The target is a MobA-like NTP transferase domain-containing protein from Paenibacillus, or possibly one domain of it. The binder, an antibody Fv, sits against helices near the target's C-terminus and several neighbouring loops. All structures and binding effects described here come from computation, and none from experiment.

Target sequence: MMTGLILAGGPSKRMNGKRKALLPFGGEILLQRQIRELRKSCAEIIVAAEDPKPYLRLVDTDVRIITDYYHGKGPLGGMHAGLSLARHDSVWVVGCGMPFISARAAVLLDQLRTCGAEAAIPLIEGREYPLHGVYGKSCARQALALMERGERHVSALMPALRWIKADETFLLEAGIDPLFTMNIVTDEQYEHALQFAEKLAMM

Starting design: VH: QVQLVQSGGGVVQPGRSLKLSCLASGYDVEDYSNNWVKQRPGRGLEWIGRIYAKDGDAHYNQDFKDRFTISRDKSKNTLYLQMNSLRPEDTAVYYCARTGFFSLADWGQGTLVTVSS VL: DIQMTQSPSTLSASVGDRVTITCKASENIFLRLSWYQQKPGKAPKLLIYGAFLLKTGVPSRFSGSGSGTDFTLTISSLQPDDFATYYCGQSRRGPYTFGQGTKVEVK

Computed backbone of the complex, before any changes:
């Protein structure tokens, strides 16, 4: 069993100040959709948010909402806080703009990680996807060290961690489309992702 | 409205170099992956490569990776294809195209490159 | 590399006909399939993305279906504007690859 960690982020400049976690997505908000998927493999769910107030009435009371006490520390601050407070050794970390996260992928990533790595990360066409990685709680130490050096992005952890890849061949053999790495950055991407998800649900 | 306007083509001798340009409007080139595609006269479509949205890394079809380089200039919102050591079989129309959802959503008008002695 | 095979290579049809073009991928591409229309001297134009989603502005007589390895483009009632060459393309894994094309021409 894992801890699920959602990095809720702040307002998006490219989406005109919208909070991605609050985007409507198929009769719910994106945050609620992500929590539903996390519950498939996580015994505990943590939402790391700079401002918890928008989320308090939108999630069940068993979801832990934590704050990043260090404003301006970015996603890495939320990562450190969530890893430090996680009750389970394996932590599945996702960004708030990812509508197609996969519990199946997370379970496979955790199996890879427990073979002797600090983290398991998707590697799709040579690109690392640290948001949808599975991390050991001990990665909090490296996250803190990077924050103290002024780093803000989760990608800064990759050179600092002993991690194992889940590449596209591994995922294909497991029947998993890398769709789960998709992150919404623009309104156009949101509209297309929503249309795609709605069509799939009707099939 | 997304638009891609291409320039930089022409007639060149074998062994020479040419740099194609693709001016984007209606979106920022760093927000989406962008691609180059080759089409020889009367032939199908061949993907050359793409430049990724976030970090600007490029990934190439192996047939082109040693001679062609994809780059961008964020300040000019422009994509480039640098073609080196040109051969007669590089004679083609070259398209830039923006990556959409599981697709190449928006295409430039094409630039003809002719490699002839 | 993922090979994309279209059938037929050439198709003769009349206005009003139902036209079907198939595309087969050499390995599972899930729903990462797109269809393009190209007229002589013009750039390709996206018709269908995600195997079944119509691009904005594309007439509803066009439809796409399939998943995995087998995909179909259908034109329910061919119009004069639809005489063109059609390509499928996959975006699951680089290098992105296209079918060889299907030319739809006047009968």
């Amino acid at each position: 069993m894992m801890t699920g960690l959602i990095l809720a982020g702040g307002p998006s400049k490219r989406m005109n100040g919208k909070r991605k976690a609050l985007l409507p997505f198929g009769g719910e908000i994106l945050l609620q959709r992500q929590i539903r998927e996390l519950r498939k493999s996580c015994a505990e769910i943590i939402v790391a948010a700079e401002d918890p107030k928008p989320y308090l009435r939108l999630v069940d009371t068993d979801v832990r909402i934590i704050t990043d006490y260090y404003h301006g520390k970015g996603p890495l601050g939320g990562m450190h806080a969530g890893l430090s407070l996680a009750r389970h050794d394996s932590v599945w970390v996702v960004g708030c703009g990812m509508p197609f996260i996969s519990a199946r992928a997370a379970v496979l990533l955790d199996q890879l990680r427990t073979c002797g790595a600090e983290a398991a990360i998707p590697l799709i066409e040579g690109r690392e996807y640290p948001l949808h990685g599975v991390y050991g709680k001990s990665c909090a130490r490296q996250a803190l060290a990077l924050m103290e050096r002024g780093e803000r992005h989760v990608s800064a952890l990759m050179p600092a961690l002993r991690w194992i890849k889940a590449d596209e061949t591994f995922l294909l053999e497991a029947g998993i489309d890398p769709l789960f790495t998709m992150n919404i950055v623009t309104d156009e991407q949101y509209e297309h992702a929503l249309q795609f998800a709605e069509k799939l649900a009707m099939m | 409205q997304v638009q891609l306007v291409q320039s930089g083509g022409g007639v060149v001798q074998p062994g020479r170099s040419l740099k194609l340009s693709c001016l984007a409007s209606g979106y920022d080139v760093e927000d989406y992956s962008n691609n180059w595609v080759k089409q020889r006269p009367g032939r199908g479509l061949e993907w050359i490569g793409r430049i990724y949205a976030k970090d600007g890394d490029a990934h190439y079809n192996q047939d082109f990776k040693d001679r062609f380089t994809i780059s961008r200039d964020k300040s000019k919102n422009t994509l480039y294809l640098q073609m080196n050591s040109l051969r007669p079989e590089d004679t083609a129309v070259y398209y830039c195209a923006r990556t959409g959802f599981f697709s190449l959503a928006d295409w430039g008008q094409g630039t003809l490159v002719t490699v002839s002695s | 590399d993922i090979q994309m095979t279209q059938s037929p290579s050439t198709l003769s049809a009349s206005v009003g006909d139902r036209v079907t073009i198939t595309c087969k991928a050499s390995e599972n591409i899930f729903l990462r399939l797109s269809w393009y229309q190209q007229k002589p001297g013009k750039a390709p134009k996206l018709l269908i993305y995600g195997a079944f989603l119509l691009k904005t502005g594309v007439p509803s007589r066009f439809s796409g279906s399939g998943s995995g390895t087998d995909f179909t483009l259908t034109i329910s009632s061919l119009q004069p504007d639809d005489f063109a060459t059609y390509y499928c393309g996959q975006s699951r894994r680089g290098p992105y690859t296209f079918g060889q094309g299907t030319k739809v021409e006047v009968k």

Residues are numbered sequentially along each chain, not by an antibody scheme. Binder residues are marked heavy-chain or light-chain, and all others belong to the target. The running best begins as the starting design.

## Light-chain Y49R

Compared with the running best, the light-chain Y49R variant is predicted to bind far worse. The framework tyrosine hydrogen-bonds to Q195. Arginine can also donate hydrogen bonds, but is flexible and charged. The variant has no reliable pose, so the cause remains uncertain.

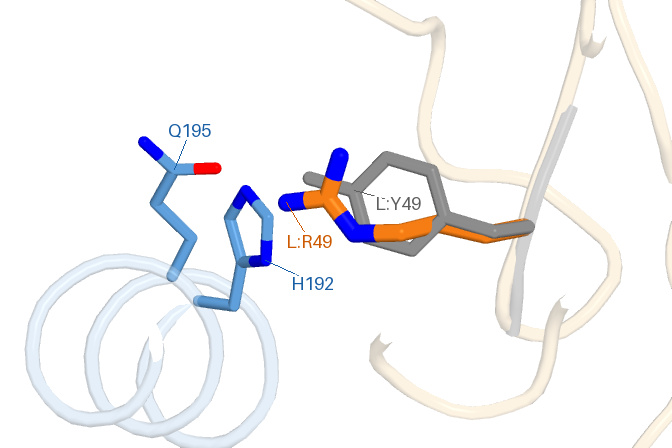
Light-chain Y49R overlaid on the earlier design's pose, with the old side chain gray, the new one orange, and target H192 and Q195 blue. These views use one predicted model apiece and draw its polar contacts as dashes; the text follows the consensus of the predictions, so the two can differ.

## Light-chain G94T

The modelled binding of light-chain G94T is weaker than that of the running best. In CDR-L3, glycine hydrogen-bonds to E125 through its backbone, whereas threonine only rests against it. Heavy-chain Y52 also loses a hydrogen bond to E125. The branched side chain may disturb this polar cluster.

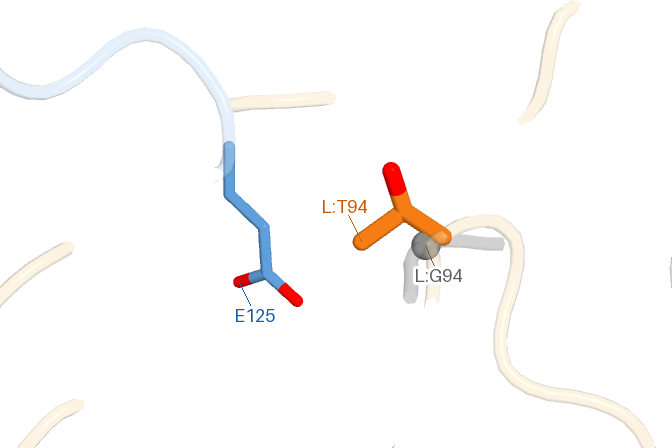
Light-chain G94T beside target E125.

## Heavy-chain Y32M

The heavy-chain Y32M substitution severely compromises predicted affinity. This CDR-H1 tyrosine hydrogen-bonds to T186 and E188 while lying against T186 and Q189. No dependable pose emerges with methionine, which has neither ring nor hydroxyl and probably cannot fill both roles.

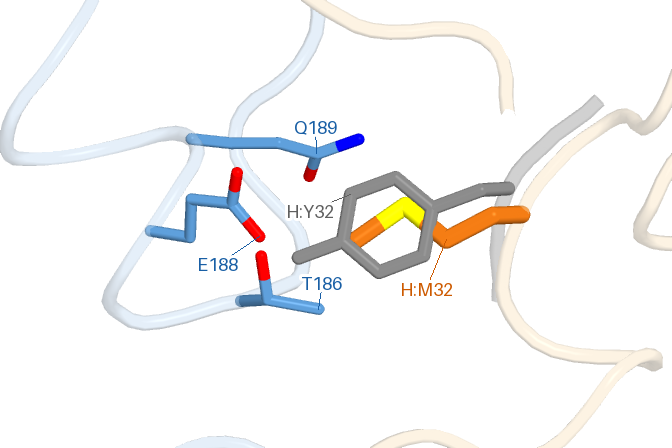
Heavy-chain Y32M with target T186, E188 and Q189.

## Light-chain G50W

The computed affinity of light-chain G50W is much lower than that of the running best. This CDR-L2 glycine only grazes F196, and the variant cannot be placed with confidence. A small contact need not mean spare room, and tryptophan is probably too bulky here.

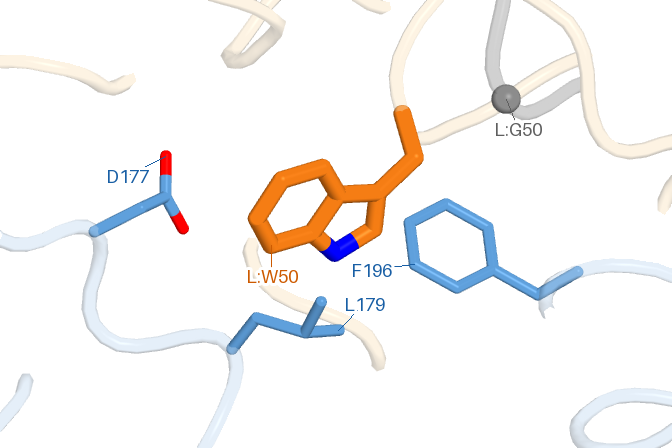
Light-chain G50W with target D177, L179 and F196.

## Heavy-chain S33E

Incorporating heavy-chain S33E is predicted to boost affinity. Neither side chain makes a lasting target contact from this CDR-H1 position, and heavy-chain Y52 loses a hydrogen bond to E125, so the contacts do not explain the gain. The substitution is carried forward.

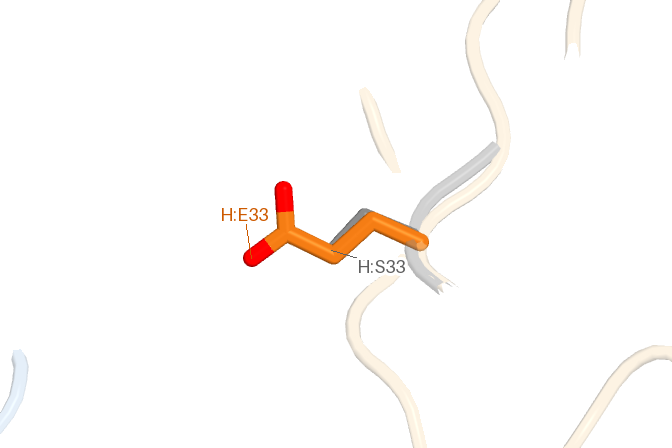
Heavy-chain S33E, with no target residue close enough to show.

## Light-chain Y96R

With light-chain Y96R, the binder is expected to bind less tightly. Neither residue steadily touches the target from this CDR-L3 position, but heavy-chain F102 loses its packing against M182. The tyrosine may support the neighbouring heavy-chain loop in a way arginine cannot.

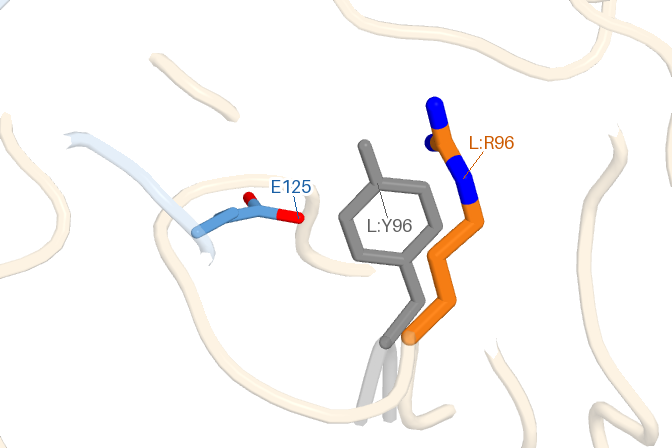
Light-chain Y96R near target E125.

## Heavy-chain Y52D

Against the running best, heavy-chain Y52D is predicted to bind better. In CDR-H2, tyrosine lies against R127 and hydrogen-bonds to the backbone of E125. Aspartate instead forms a salt bridge with R127, and light-chain F30 gains contact with P178. Pairing opposite charges seems to suit this arginine better than offering it a ring. This variant becomes the running best.

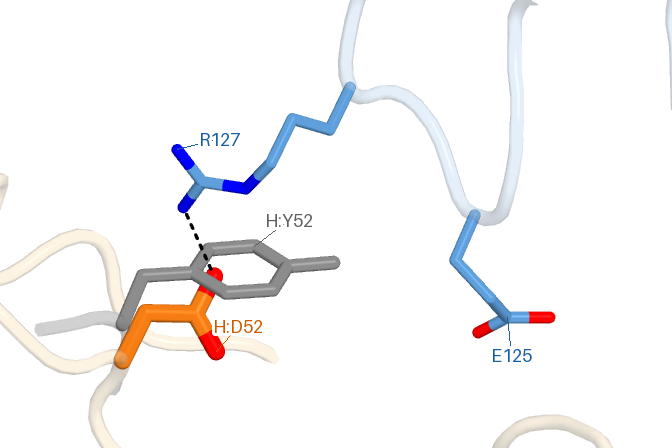
Heavy-chain Y52D with target E125 and R127.

## Light-chain R92F

The modelled binding of light-chain R92F is stronger than that of the running best. The CDR-L3 arginine rests on L172, while phenylalanine settles against P178. Heavy-chain D52 also gains packing with R127. Aromatic rings often stack well on proline, which plausibly accounts for the gain. The substitution joins the previous two.

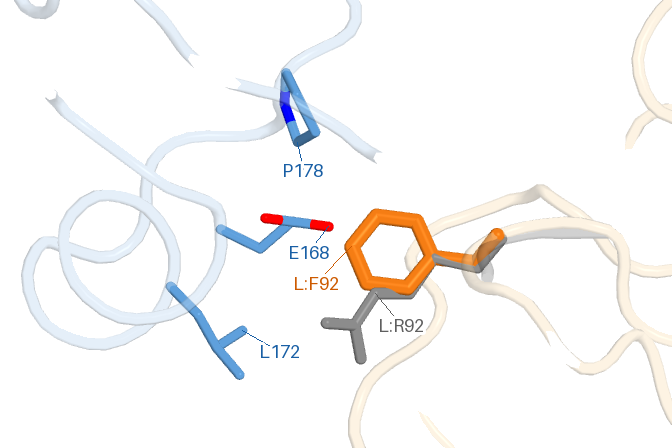
Light-chain R92F with target E168, L172 and P178.

## Light-chain G94T in the new background

The light-chain G94T substitution now leaves predicted affinity about the same. Threonine keeps the backbone hydrogen bond to E125 and adds another hydrogen bond to it. However, heavy-chain R50 loses its salt bridge to E125, and heavy-chain D52 its packing with R127. These changes may cancel, and glycine stays. The earlier result with threonine shows that an effect can depend on the surrounding sequence.

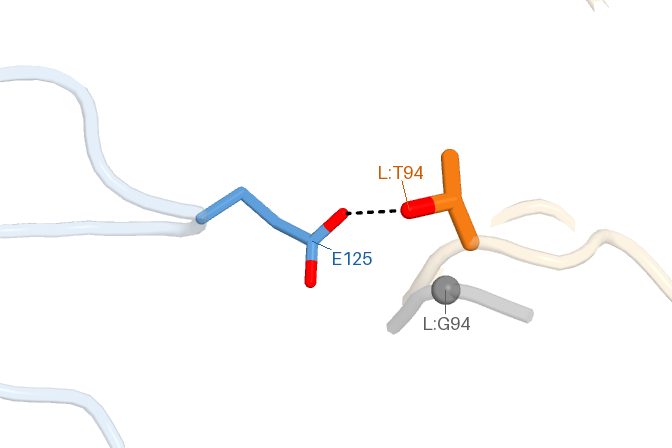
Light-chain G94T in the updated design, beside target E125.

## Heavy-chain A105D

The computed affinity of heavy-chain A105D is roughly that of the running best. Alanine in CDR-H3 has no persistent target contact, while aspartate brings a negative charge near E188. Any repulsion appears tolerable, perhaps because heavy-chain R98 is nearby. Alanine is retained.

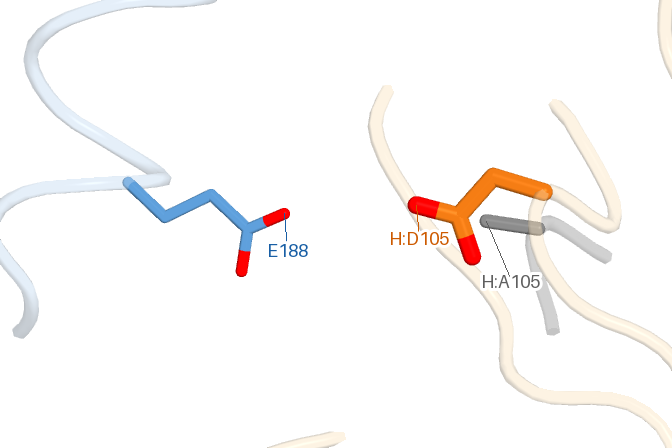
Heavy-chain A105D near target E188.

## Light-chain F92N

Incorporating light-chain F92N is predicted to reduce affinity. Asparagine gives up the packing against P178 and merely brushes E125. Light-chain R32 picks up contact with P178, apparently without compensating. Phenylalanine thus outperforms both polar residues seen here, consistent with a preference for a nonpolar ring.

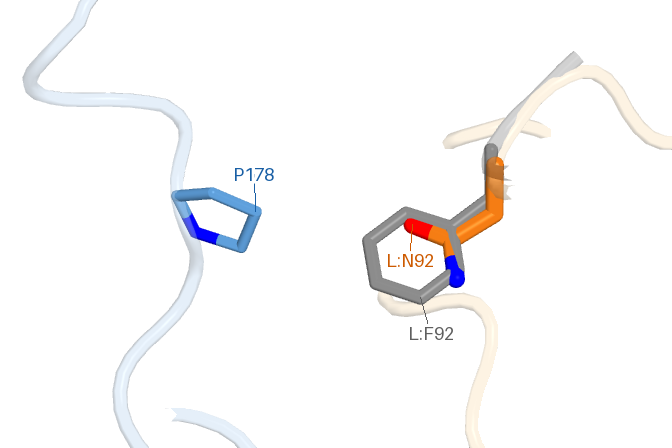
Light-chain F92N beside target P178.

## Heavy-chain H59F

With heavy-chain H59F, the binder is expected to bind about as tightly. Histidine and phenylalanine both just skim E125 from CDR-H2, suggesting that this position contributes little. Histidine stays.

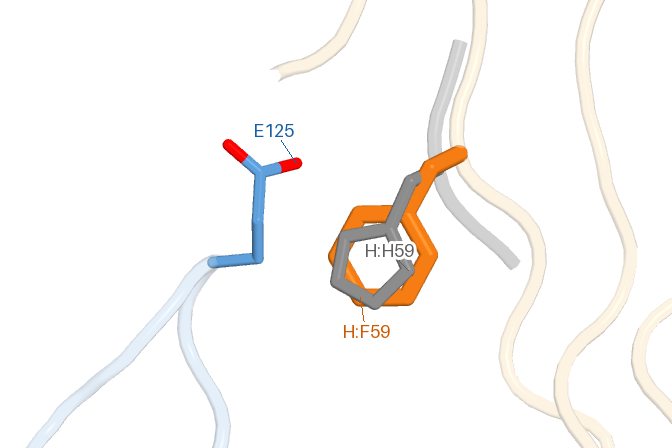
Heavy-chain H59F near target E125.

## Light-chain L53A

Relative to the running best, light-chain L53A is predicted to bind worse. Leucine in CDR-L2 packs against F196 and K199, which alanine scarcely reaches. Light-chain L31 also loses F196 and heavy-chain F102 loses M182, although light-chain R32 gains P178. Shortening one side chain seems to loosen the wider hydrophobic cluster.

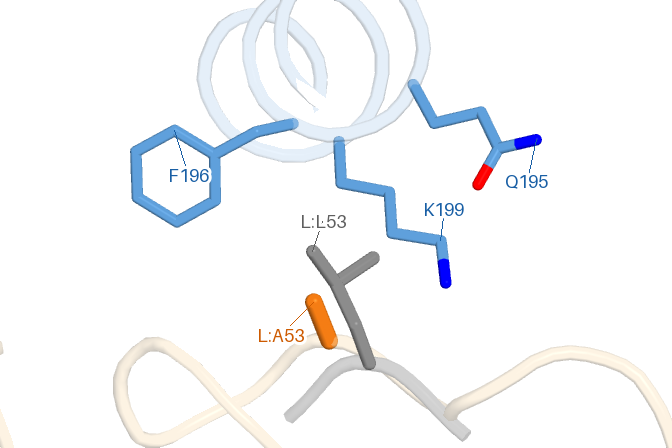
Light-chain L53A with target Q195, F196 and K199.

## Light-chain R32Q

The modelled binding of light-chain R32Q is far weaker than that of the running best. The CDR-L1 arginine forms a salt bridge with D177, a residue that neutral glutamine hardly contacts. New packing of light-chain F30 on G175 and light-chain R93 on E168 does not offset this, so the charge pair is probably central.

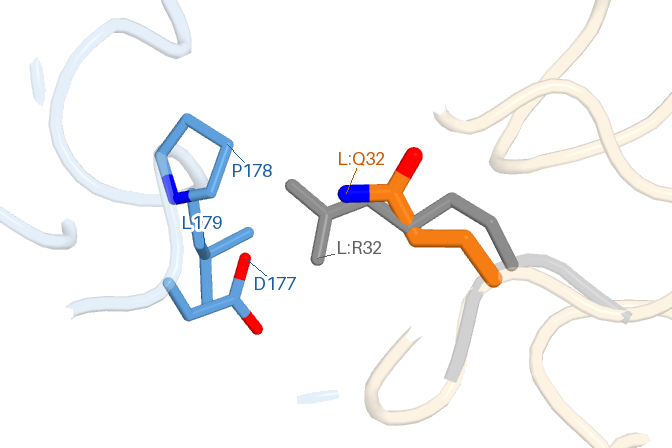
Light-chain R32Q with target D177, P178 and L179.

## Heavy-chain H59Y

The heavy-chain H59Y substitution spares predicted affinity, leaving it about level. Tyrosine extends histidine's glancing contact with E125 to G126 and R127, but engages none firmly. All three rings behave similarly here, and histidine is kept.

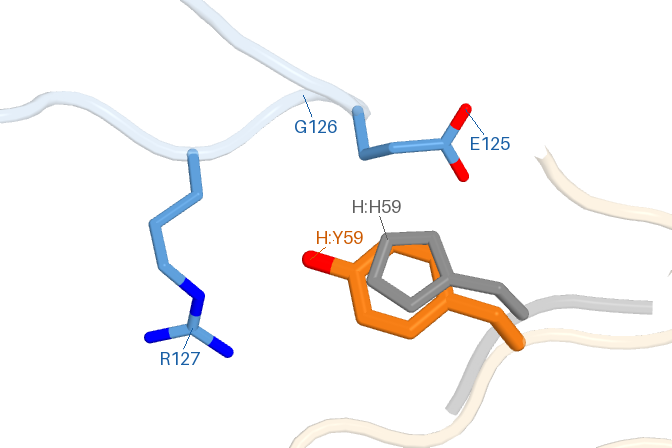
Heavy-chain H59Y with target E125, G126 and R127.

## Light-chain F30R

The computed affinity of light-chain F30R is far lower than that of the running best. Phenylalanine in CDR-L1 covers L172, I176, D177 and P178, a mostly nonpolar patch. Arginine makes only faint contact with L172, G175 and D177. Heavy-chain E30 gains a salt bridge to R14, which apparently cannot replace the lost packing.

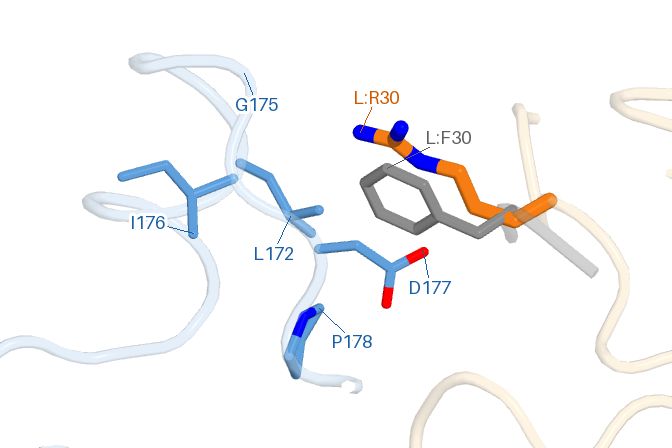
Light-chain F30R with target L172, G175, I176, D177 and P178.

## Light-chain F30G

Incorporating light-chain F30G is predicted to reduce affinity greatly. Glycine leaves the same patch almost bare, only grazing L172 and D177, and the effects spread. Heavy-chain D55 loses its salt bridge to R127, heavy-chain F101 loses A193, and heavy-chain F102 loses M182. New contacts with E125, E168 and T169 do not make up the difference. Since both arginine and glycine fare badly, the position seems to need nonpolar bulk.

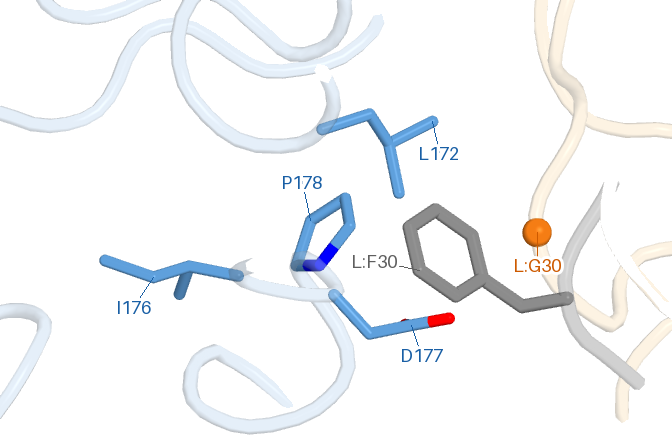
Light-chain F30G with target L172, I176, D177 and P178.

## What the predictions favor

The best design overall carries heavy-chain S33E, heavy-chain Y52D and light-chain R92F. It is predicted to bind far better than the starting design, and its interface is modelled with confidence.

Final design: VH: QVQLVQSGGGVVQPGRSLKLSCLASGYDVEDYENNWVKQRPGRGLEWIGRIDAKDGDAHYNQDFKDRFTISRDKSKNTLYLQMNSLRPEDTAVYYCARTGFFSLADWGQGTLVTVSS VL: DIQMTQSPSTLSASVGDRVTITCKASENIFLRLSWYQQKPGKAPKLLIYGAFLLKTGVPSRFSGSGSGTDFTLTISSLQPDDFATYYCGQSFRGPYTFGQGTKVEVK

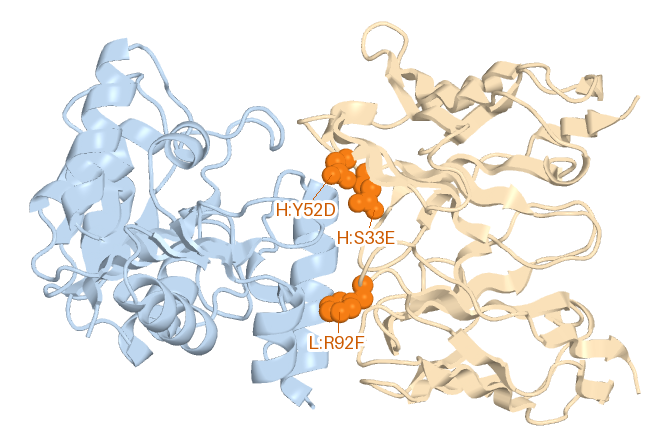
The final complex, with the target pale blue, the binder pale orange, and side chains that differ from the start as orange spheres.

The predictions favor nonpolar bulk on two patches. The surface around L172, I176 and P178 takes phenylalanines at light-chain 30 and 92. The surface around F196 takes leucine at light-chain 53, alongside light-chain L31 and F52 and heavy-chain F101 and F102, though those four were never substituted.

Around these patches, the models favor matched polar partners: arginine at light-chain 32 for D177, aspartate at heavy-chain 52 for R127, and tyrosines at heavy-chain 32 for T186 and E188 and at light-chain 49 for Q195. Glutamate at heavy-chain 33 and tyrosine at light-chain 96 are preferred despite making no steady target contact.

They argue against putting small or polar residues on the nonpolar patches, neutralizing light-chain R32, or crowding light-chain 50 with a large ring. Threonine offers no advantage over glycine at light-chain 94, while heavy-chain 59 and 105 tolerate the substitutions tried without predicted gain.